What improves a minibinder against a Lactobacillus M10 peptidase

The target is a peptidase M10 metallopeptidase domain-containing protein from Lactobacillus.

Target sequence: MILAGKTGKSSKKKSKSKKNRIPTANVLIYLNSHNPDYELVQKALKAWNKTKAFRFRQVKNLKKTNILITSGNYGETTWAGMTQMANVPRGYLYGSIIYLNDYYLNQLSSHIQLAVAEHELVHAIGLNHNDTEPSVMNPAVLDENAYTIQKCDIEAVKRIYHKR

Starting binder sequence: MDPFFLTKIVEVKDKDGNVKGILALLIEEKKKGKEPRALAKFFSEDGKPYIPKKMLTLSEIEKLKNFDEDLFEEYFEEIEEKI

Co-folded model of the target and the binder:
């Protein structure tokens, strides 16, 4: 479950030494560019980037990659997408791999496919499921009622990554 | 810095320098007096993942940077598709 706690309301302004920057993670799309999932992932990156709560930047440089994403037909795994996170020394995220399973994706509308990709991207940056309100992080992403990015998801990302 | 860490990814190349895939290191195990080990997943050029049969030492991972079909079959198995 993603914590939806409130940010502190401190009025102190002290960040004069640094420019405001959108928190950013580098994504390597490790797929043939002709694979339809390549463009699907790009659409999901753009959808999150439009929120301005977080930036997923596509990269080709392996040494700069935070999130590796690939796809394939993995069969009846029970999931259309999965994010595997590395063990995190001292509580930091270490790295992430996202798998998109074409077995299920090929049976889903483009709307749900996008929701799956959006869902996995923010698992990769530390958001947990949210089943208490409409949310892209609902655990039932495969259902016809799946949601794309919602206001609560944006607020959850901001709570984690925007300094206050 | 930011809380995001780099995914440890190394290229696997053949003798001619052609990329055959990548190794992604996810879980590291460090025990006193032992060589560190990691869960290393192999992804071929087309993105197909292979399951590691065991955690690999850093020495074994270094050897795998040079593609050798017999060596890879020793350490990895293909994810079997189910109907």
């Amino acid at each position: 479950m993603i914590l939806a706690g409130k940010t502190g309301k401190s009025s102190k302004k002290k960040s004069k030494s640094k420019k405001n920057r959108i928190p950013t993670a580098n994504v390597l799309i490790y797929l043939n560019s002709h694979n339809p999932d390549y463009e699907l992932v790009q659409k999901a990156l753009k959808a999150w980037n439009k929120t301005k709560a977080f930036r997923f930047r596509q990269v080709k440089n392996l040494k700069k990659t935070n999130i590796l994403i690939t796809s394939g037909n993995y069969g009846e795994t029970t999931w259309a997408g999965m994010t595997q996170m590395a063990n995190v020394p001292r509580g930091y995220l270490y790295g992430s791999i996202i798998y998109l399973n074409d077995y299920y994706l090929n049976q889903l509308s483009s709307h749900i496919q996008l929701a799956v990709a959006e869902h996995e991207l923010v698992h990769a940056i530390g958001l947990n499921h949210n089943d208490t309100e409409p949310s892209v992080m609902n655990p039932a992403v495969l259902d016809e009622n799946a949601y794309t990015i919602q206001k609560c998801d944006i607020e959850a990302v901001k709570r984690i990554y925007h300094k206050r | 810095m930011d809380p995001f860490f780099l995914t440890k990814i190394v290229e696997v190349k053949d003798k001619d320098g052609n990329v055959k895939g990548i190794l992604a290191l996810l879980i590291e195990e460090k025990k006193k007096g032992k060589e560190p080990r990691a869960l290393a997943k192999f992804f071929s050029e087309d993105g197909k993942p292979y399951i590691p049969k065991k955690m690999l030492t850093l020495s074994e991972i270094e050897k795998l940077k040079n593609f050798d079909e017999d060596l890879f079959e020793e350490y990895f198995e293909e994810i079997e598709e189910k109907i």

All structures and outcomes here are computed rather than measured, and real binding may differ.

1. What do the binder mutations L26S and E81D do, given that Leu26, on strand 2, packs against the target's Gln84, Ala86 and Ile97, while loop residue Glu81 grazes its Asn73? The design is a poorer predicted binder than the template, meaning the best design so far, here the starting one. No reliable pose emerges. Serine may be too small and polar to cover leucine's patch, though neither mutation is tested alone.

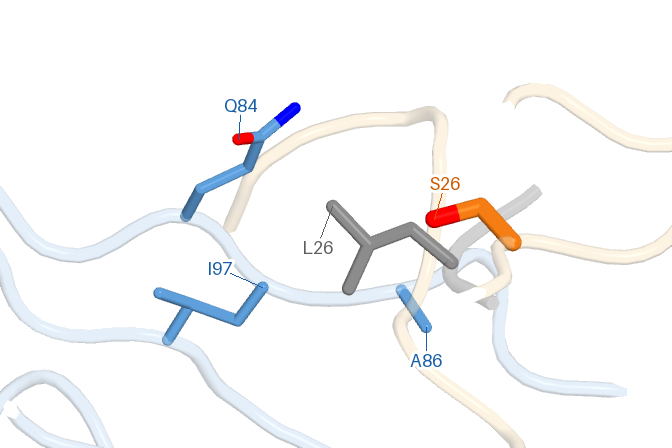
L26S overlaid on the template's pose near target Gln84, Ala86 and Ile97, with old side chains gray, new ones orange and target residues blue. Throughout, dashed lines are the polar contacts of just the one model drawn; the description keeps to bonds found in a majority of the models.

2. Binder loop residue Phe4 rests on the target's Phe54, Ile125 and Tyr161. How does F4R fare alongside L26M and E81M, which replace the contacts just described? The combination is computed to be unfavorable, and its placement is uncertain. A charged arginine plausibly suits that hydrophobic cluster badly, but either methionine could contribute.

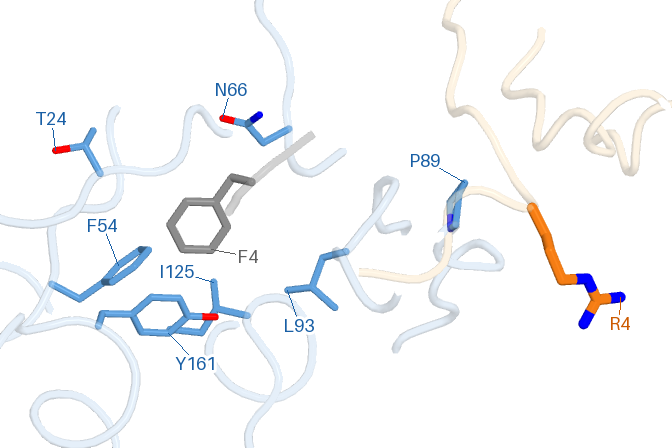
F4R overlaid near target Phe54, Ile125 and Tyr161.

3. Binder Thr7 hydrogen-bonds to the target's backbone at Thr65, Asn66 and Ser96. On strand 3, Phe43 packs against target Tyr30, Leu68, Thr70, Ile97 and Tyr99, and Ser44 makes a backbone hydrogen bond to Tyr30. What follows from T7I, F43N and S44N? The result is a poorer predicted binder with no dependable pose. Losing the broad, nonpolar Phe43 ring is a likely cause, although the mutations cannot be separated.

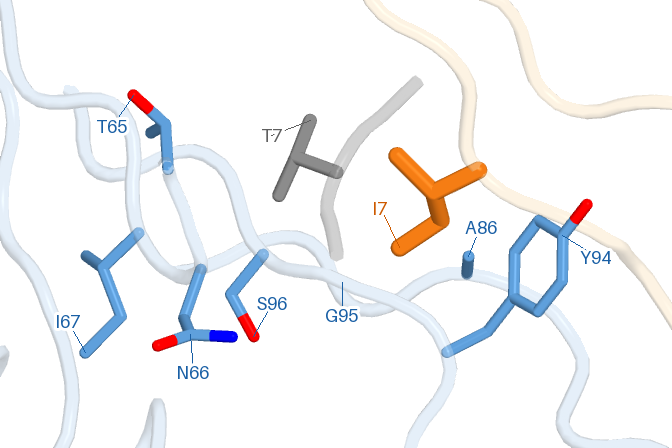
T7I overlaid near target Thr65, Asn66 and Ser96.

4. What about F5P, A24V and P49L, where binder Phe5 lies against target Leu93 and Tyr94, Ala24 brushes Leu68 and Ile97, and Pro49 sits on Tyr74? Together they are computed to be unfavorable, leaving the binding mode unresolved. Proline removes an aromatic ring and a backbone hydrogen-bond donor, which may unsettle strand 1.

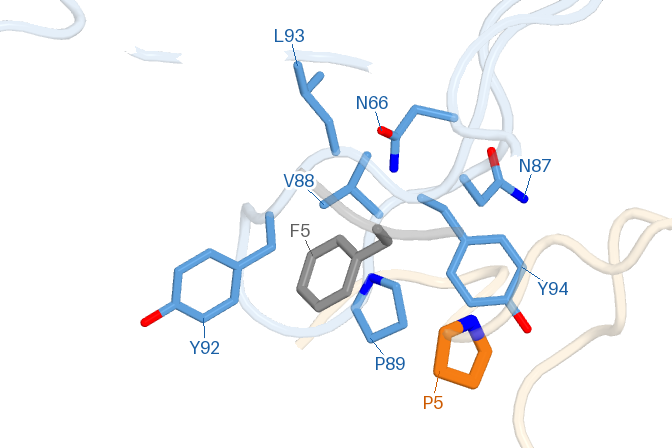
F5P overlaid near target Leu93 and Tyr94.

5. Along binder strand 1, Phe5 meets target Leu93 and Tyr94, Ile9 meets Leu62 and Thr65, and Glu11 also meets Leu62. How do F5H, I9D and E11A compare with the template? They give a poorer predicted binder that cannot be placed reliably. Pressing aspartate's charge against a leucine is probably costly, but all three mutations alter packing.

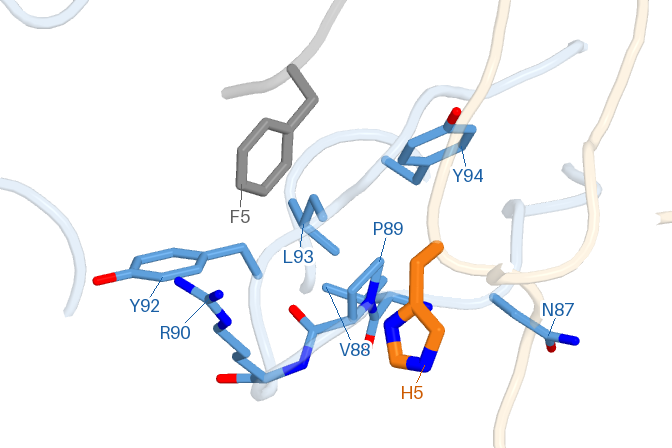
F5H overlaid near target Leu93 and Tyr94.

6. Binder Leu26 covers target Gln84, Ala86 and Ile97, while Leu39 only skims Gln84 and Lys82 skims Gly75. What is the effect of L26H, L39F and K82R? This set is computed to be unfavorable and yields no trustworthy pose. Two rings introduced near Gln84 might crowd the site.

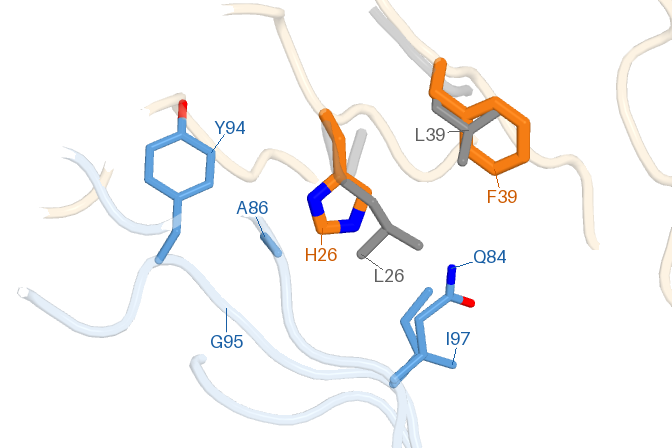
L26H and L39F overlaid near target Gln84, Ala86 and Ile97.

7. Binder Ile79 sits in a loop without lasting target contact. What does I79L do? It makes a better predicted binder, which becomes the template. Leu79 packs against target Tyr74, and in the shifted pose binder Leu6 gains a backbone hydrogen bond with Gly95 and packing against Ser96. Leucine branches farther from the backbone than isoleucine, which may help it reach the tyrosine ring.

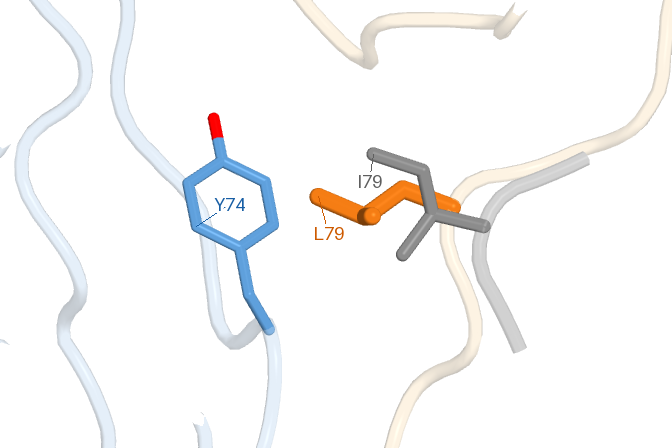
I79L beside target Tyr74.

8. Binder Leu71, in helix 2, also lacks lasting target contact. What does L71K do? The mutation is computed to be unfavorable. Lys71 stays off the interface, yet binder Leu79 loses target Tyr74 and binder Glu11 loses its packing on Leu62. The effect seems indirect, perhaps because leucine supports the fold that positions these residues.

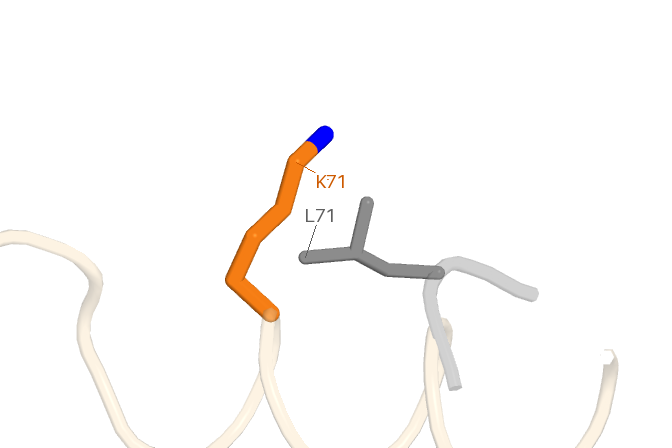
L71K, with the old binder overlaid on the new pose and no target residue close enough to draw.

9. In the template, binder Leu26 packs against target Gln84 and Ile97, and Leu79 against Tyr74. What happens with L26K and L79R? The design is a far poorer predicted binder, with no credible pose. Both leucines give way to long, charged side chains, which probably suit these packing sites poorly.

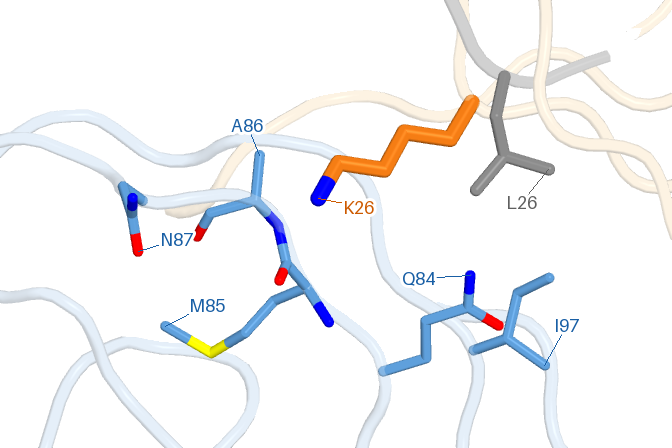
L26K overlaid near target Gln84, Ala86 and Ile97.

10. How do A24V and E81D fare, with binder Ala24 just reaching target Leu68 and Ile97, and Glu81 now resting on Asn73? Predicted binding is about unchanged, and the template stays. Val24 packs on Ile97, while Asp81 loses steady contact. As the pose shifts, binder Phe4 gains target Ala25, Phe54 and Asn66, but binder Phe5 loses Ala86 and Leu6 loses Gly95, so gains and losses may cancel. This tolerance hints that other mutations drove the results of designs 1 and 4.

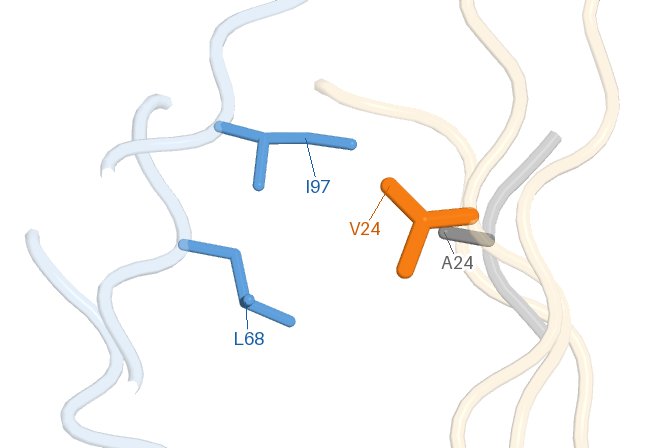
A24V beside target Leu68 and Ile97.

11. Binder Phe5 packs against target Ala86 and Tyr94, while Leu6 pairs its backbone with Gly95 and lies across Gly95, Ser96 and Ile97. What comes of F5Y and L6Q? The pair is computed to be strongly unfavorable, and the pose becomes indeterminate. Both add polar groups where nonpolar side chains were packed, a plausible shared liability.

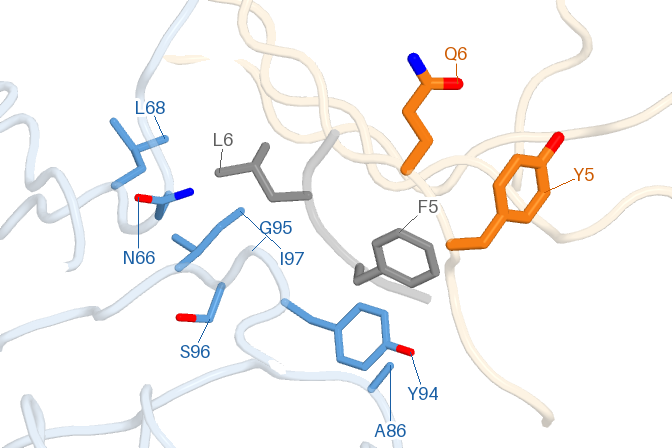
F5Y and L6Q overlaid near target Ala86, Tyr94, Gly95, Ser96 and Ile97.

12. What does E45K do, when binder loop residue Glu45 only grazes target Tyr30? It is computed to be roughly neutral and is not kept. The pose moves, but lysine likewise just grazes Tyr30, suggesting that charge here matters little in this template.

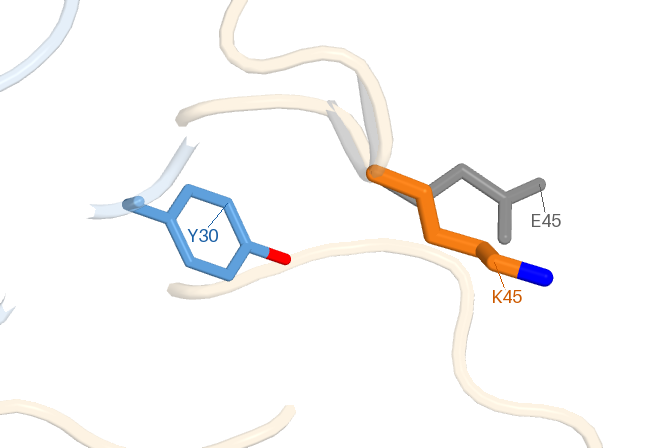
E45K beside target Tyr30.

13. How does T57S fare at a binder loop position with no regular target contact? The design is an essentially equivalent predicted binder, so the template stands. Serine makes no steady contact either, and the missing methyl group appears unimportant.

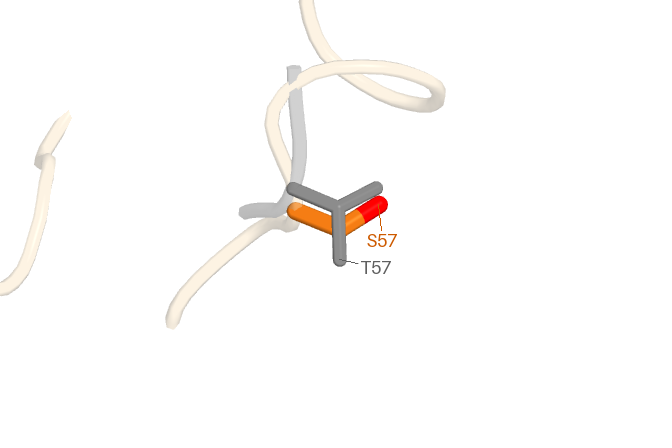
T57S, with no target residue close enough to draw.

14. Binder Phe4 now lightly touches target Met85 and Ala86, and Lys41, on strand 3, hydrogen-bonds to Gln84 and Tyr99. What do F4R and K41T bring? A much poorer predicted binder results, without a convincing pose. Threonine is probably too short to replace lysine's hydrogen bonds, although F4R, also present in design 2, could be responsible.

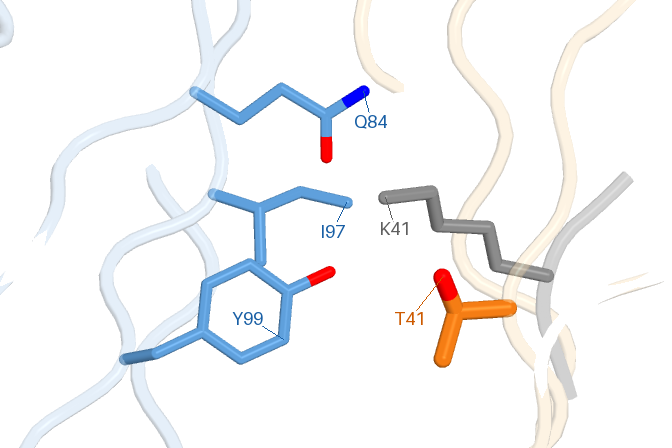
K41T overlaid near target Gln84, Ile97 and Tyr99.

15. In the template, binder Thr7 has no steady target contact, Lys41 bonds to target Gln84 and Tyr99, and Pro49, on strand 4, packs against Tyr74 and Tyr99. What is the effect of T7L, K41R and P49A? They are computed to be favorable, and the design becomes the template. Leu7 packs on Thr65 and Ile97, Arg41 keeps both hydrogen bonds while adding packing on Ile97, and Ala49 retains Tyr74. The pose shifts, bringing binder Leu79 onto Tyr99, while binder Phe5 loses Tyr94 and Leu6 loses Gly95. Fuller coverage of Ile97 may outweigh those losses, but no single mutation can be credited.

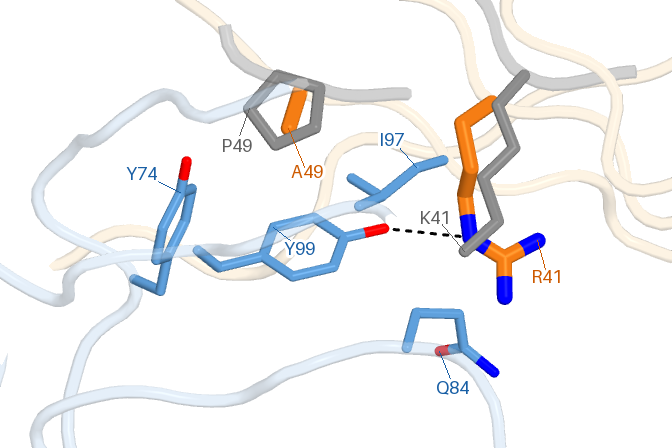
K41R and P49A beside target Tyr74, Gln84, Ile97 and Tyr99.

16. Binder Phe5 now skims target Gly95, Val10 skims Leu62, and Glu45 hydrogen-bonds to Tyr30. How do F5I, V10A and E45L perform? The design is a poorer predicted binder. In a shifted pose, Ile5 packs on Tyr94, Ala10 still skims Leu62, and Leu45 merely brushes Tyr30. Binder Leu7 gains target Leu68, and Leu26 gains Ser96. With packing added and a hydrogen bond lost, the contacts do not clearly explain the decline.

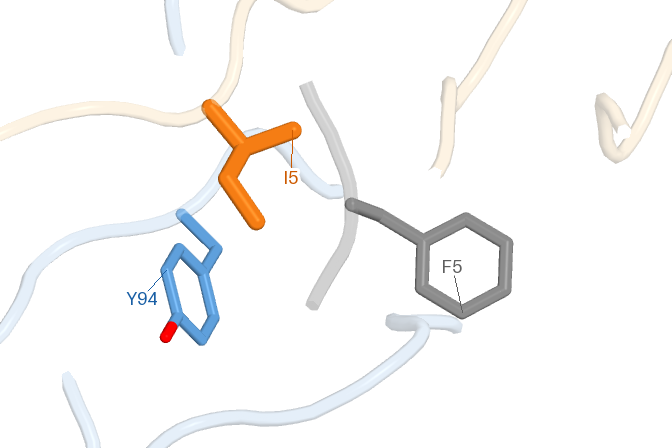
F5I beside target Tyr94, with the old binder overlaid on the new pose.

17. Binder Glu11 has only slight contact with target Leu62. What does E11F do? This single mutation is computed to be highly unfavorable, and no reliable pose remains. So light a contact hardly explains this, though a bulky ring may not fit or may disturb strand 1.

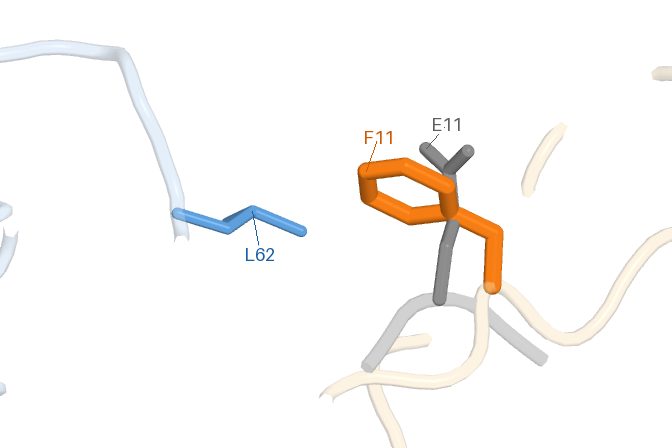
E11F overlaid near target Leu62.

18. Binder Glu45 hydrogen-bonds to target Tyr30, and loop residue Glu80 brushes Tyr74 and Gly75. What results from E45K and E80R? The pair gives a better predicted binder and is kept. Lys45 only grazes Tyr30, and Arg80 grazes Asn73 and Tyr74. Binder Glu81 gains a backbone hydrogen bond with Tyr74, while Arg41 loses its bond to Gln84. Since E45K alone changed little in an earlier template, E80R may help by repositioning its loop, though it is never tested alone.

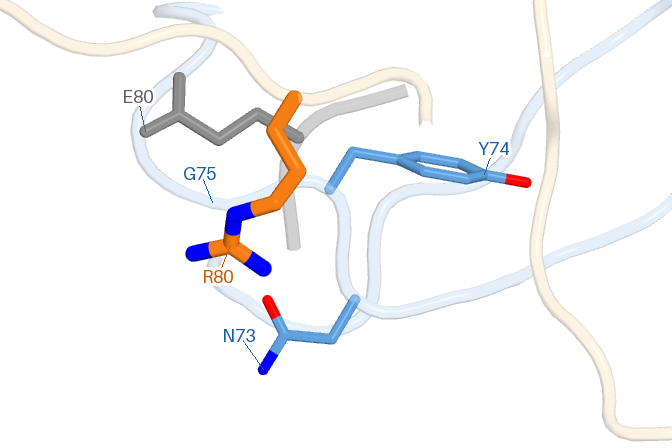
E80R beside target Asn73, Tyr74 and Gly75.

Design 18 is the best overall, carrying T7L, K41R, E45K, P49A, I79L and E80R. It is a far better predicted binder than the starting design, and its interface is modelled with confidence.

Final binder sequence: MDPFFLLKIVEVKDKDGNVKGILALLIEEKKKGKEPRALARFFSKDGKAYIPKKMLTLSEIEKLKNFDEDLFEEYFEELREKI

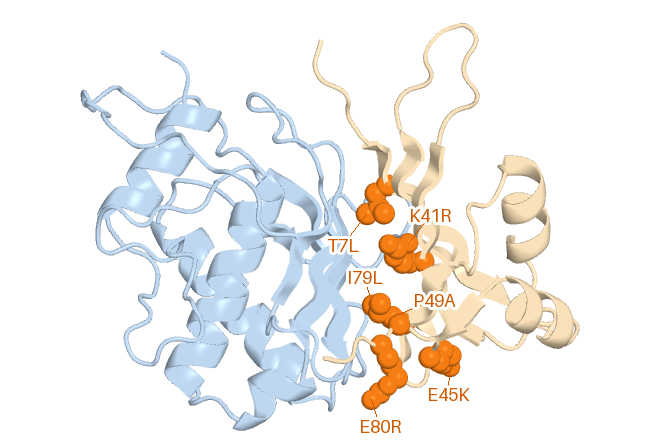
The final complex, with the target pale blue, the binder pale orange and the mutated side chains as orange spheres.

The predictions favor nonpolar coverage of the target's strands around Leu68, Ile97 and Tyr99. Binder Phe43 spans this surface, flanked by the aliphatic Leu7, Ile9, Ile22 and Leu26, while Phe4 and Phe5 rest on target Tyr94 and Ala86. Binder position 41 appears to need a long hydrogen-bond donor that reaches target Tyr99. Around target Tyr74, the favored arrangement is leucine at binder position 79, the only gain traced to one mutation, with a small Ala49 and a backbone bond from Glu81.

The predictions disfavor lysine at binder position 71 and phenylalanine at 11, each tested alone. They also discourage polar or charged replacements for the binder's hydrophobic contacts, and any tested substitution of Phe4, Phe5 or Leu26, although that evidence comes only from combined mutations.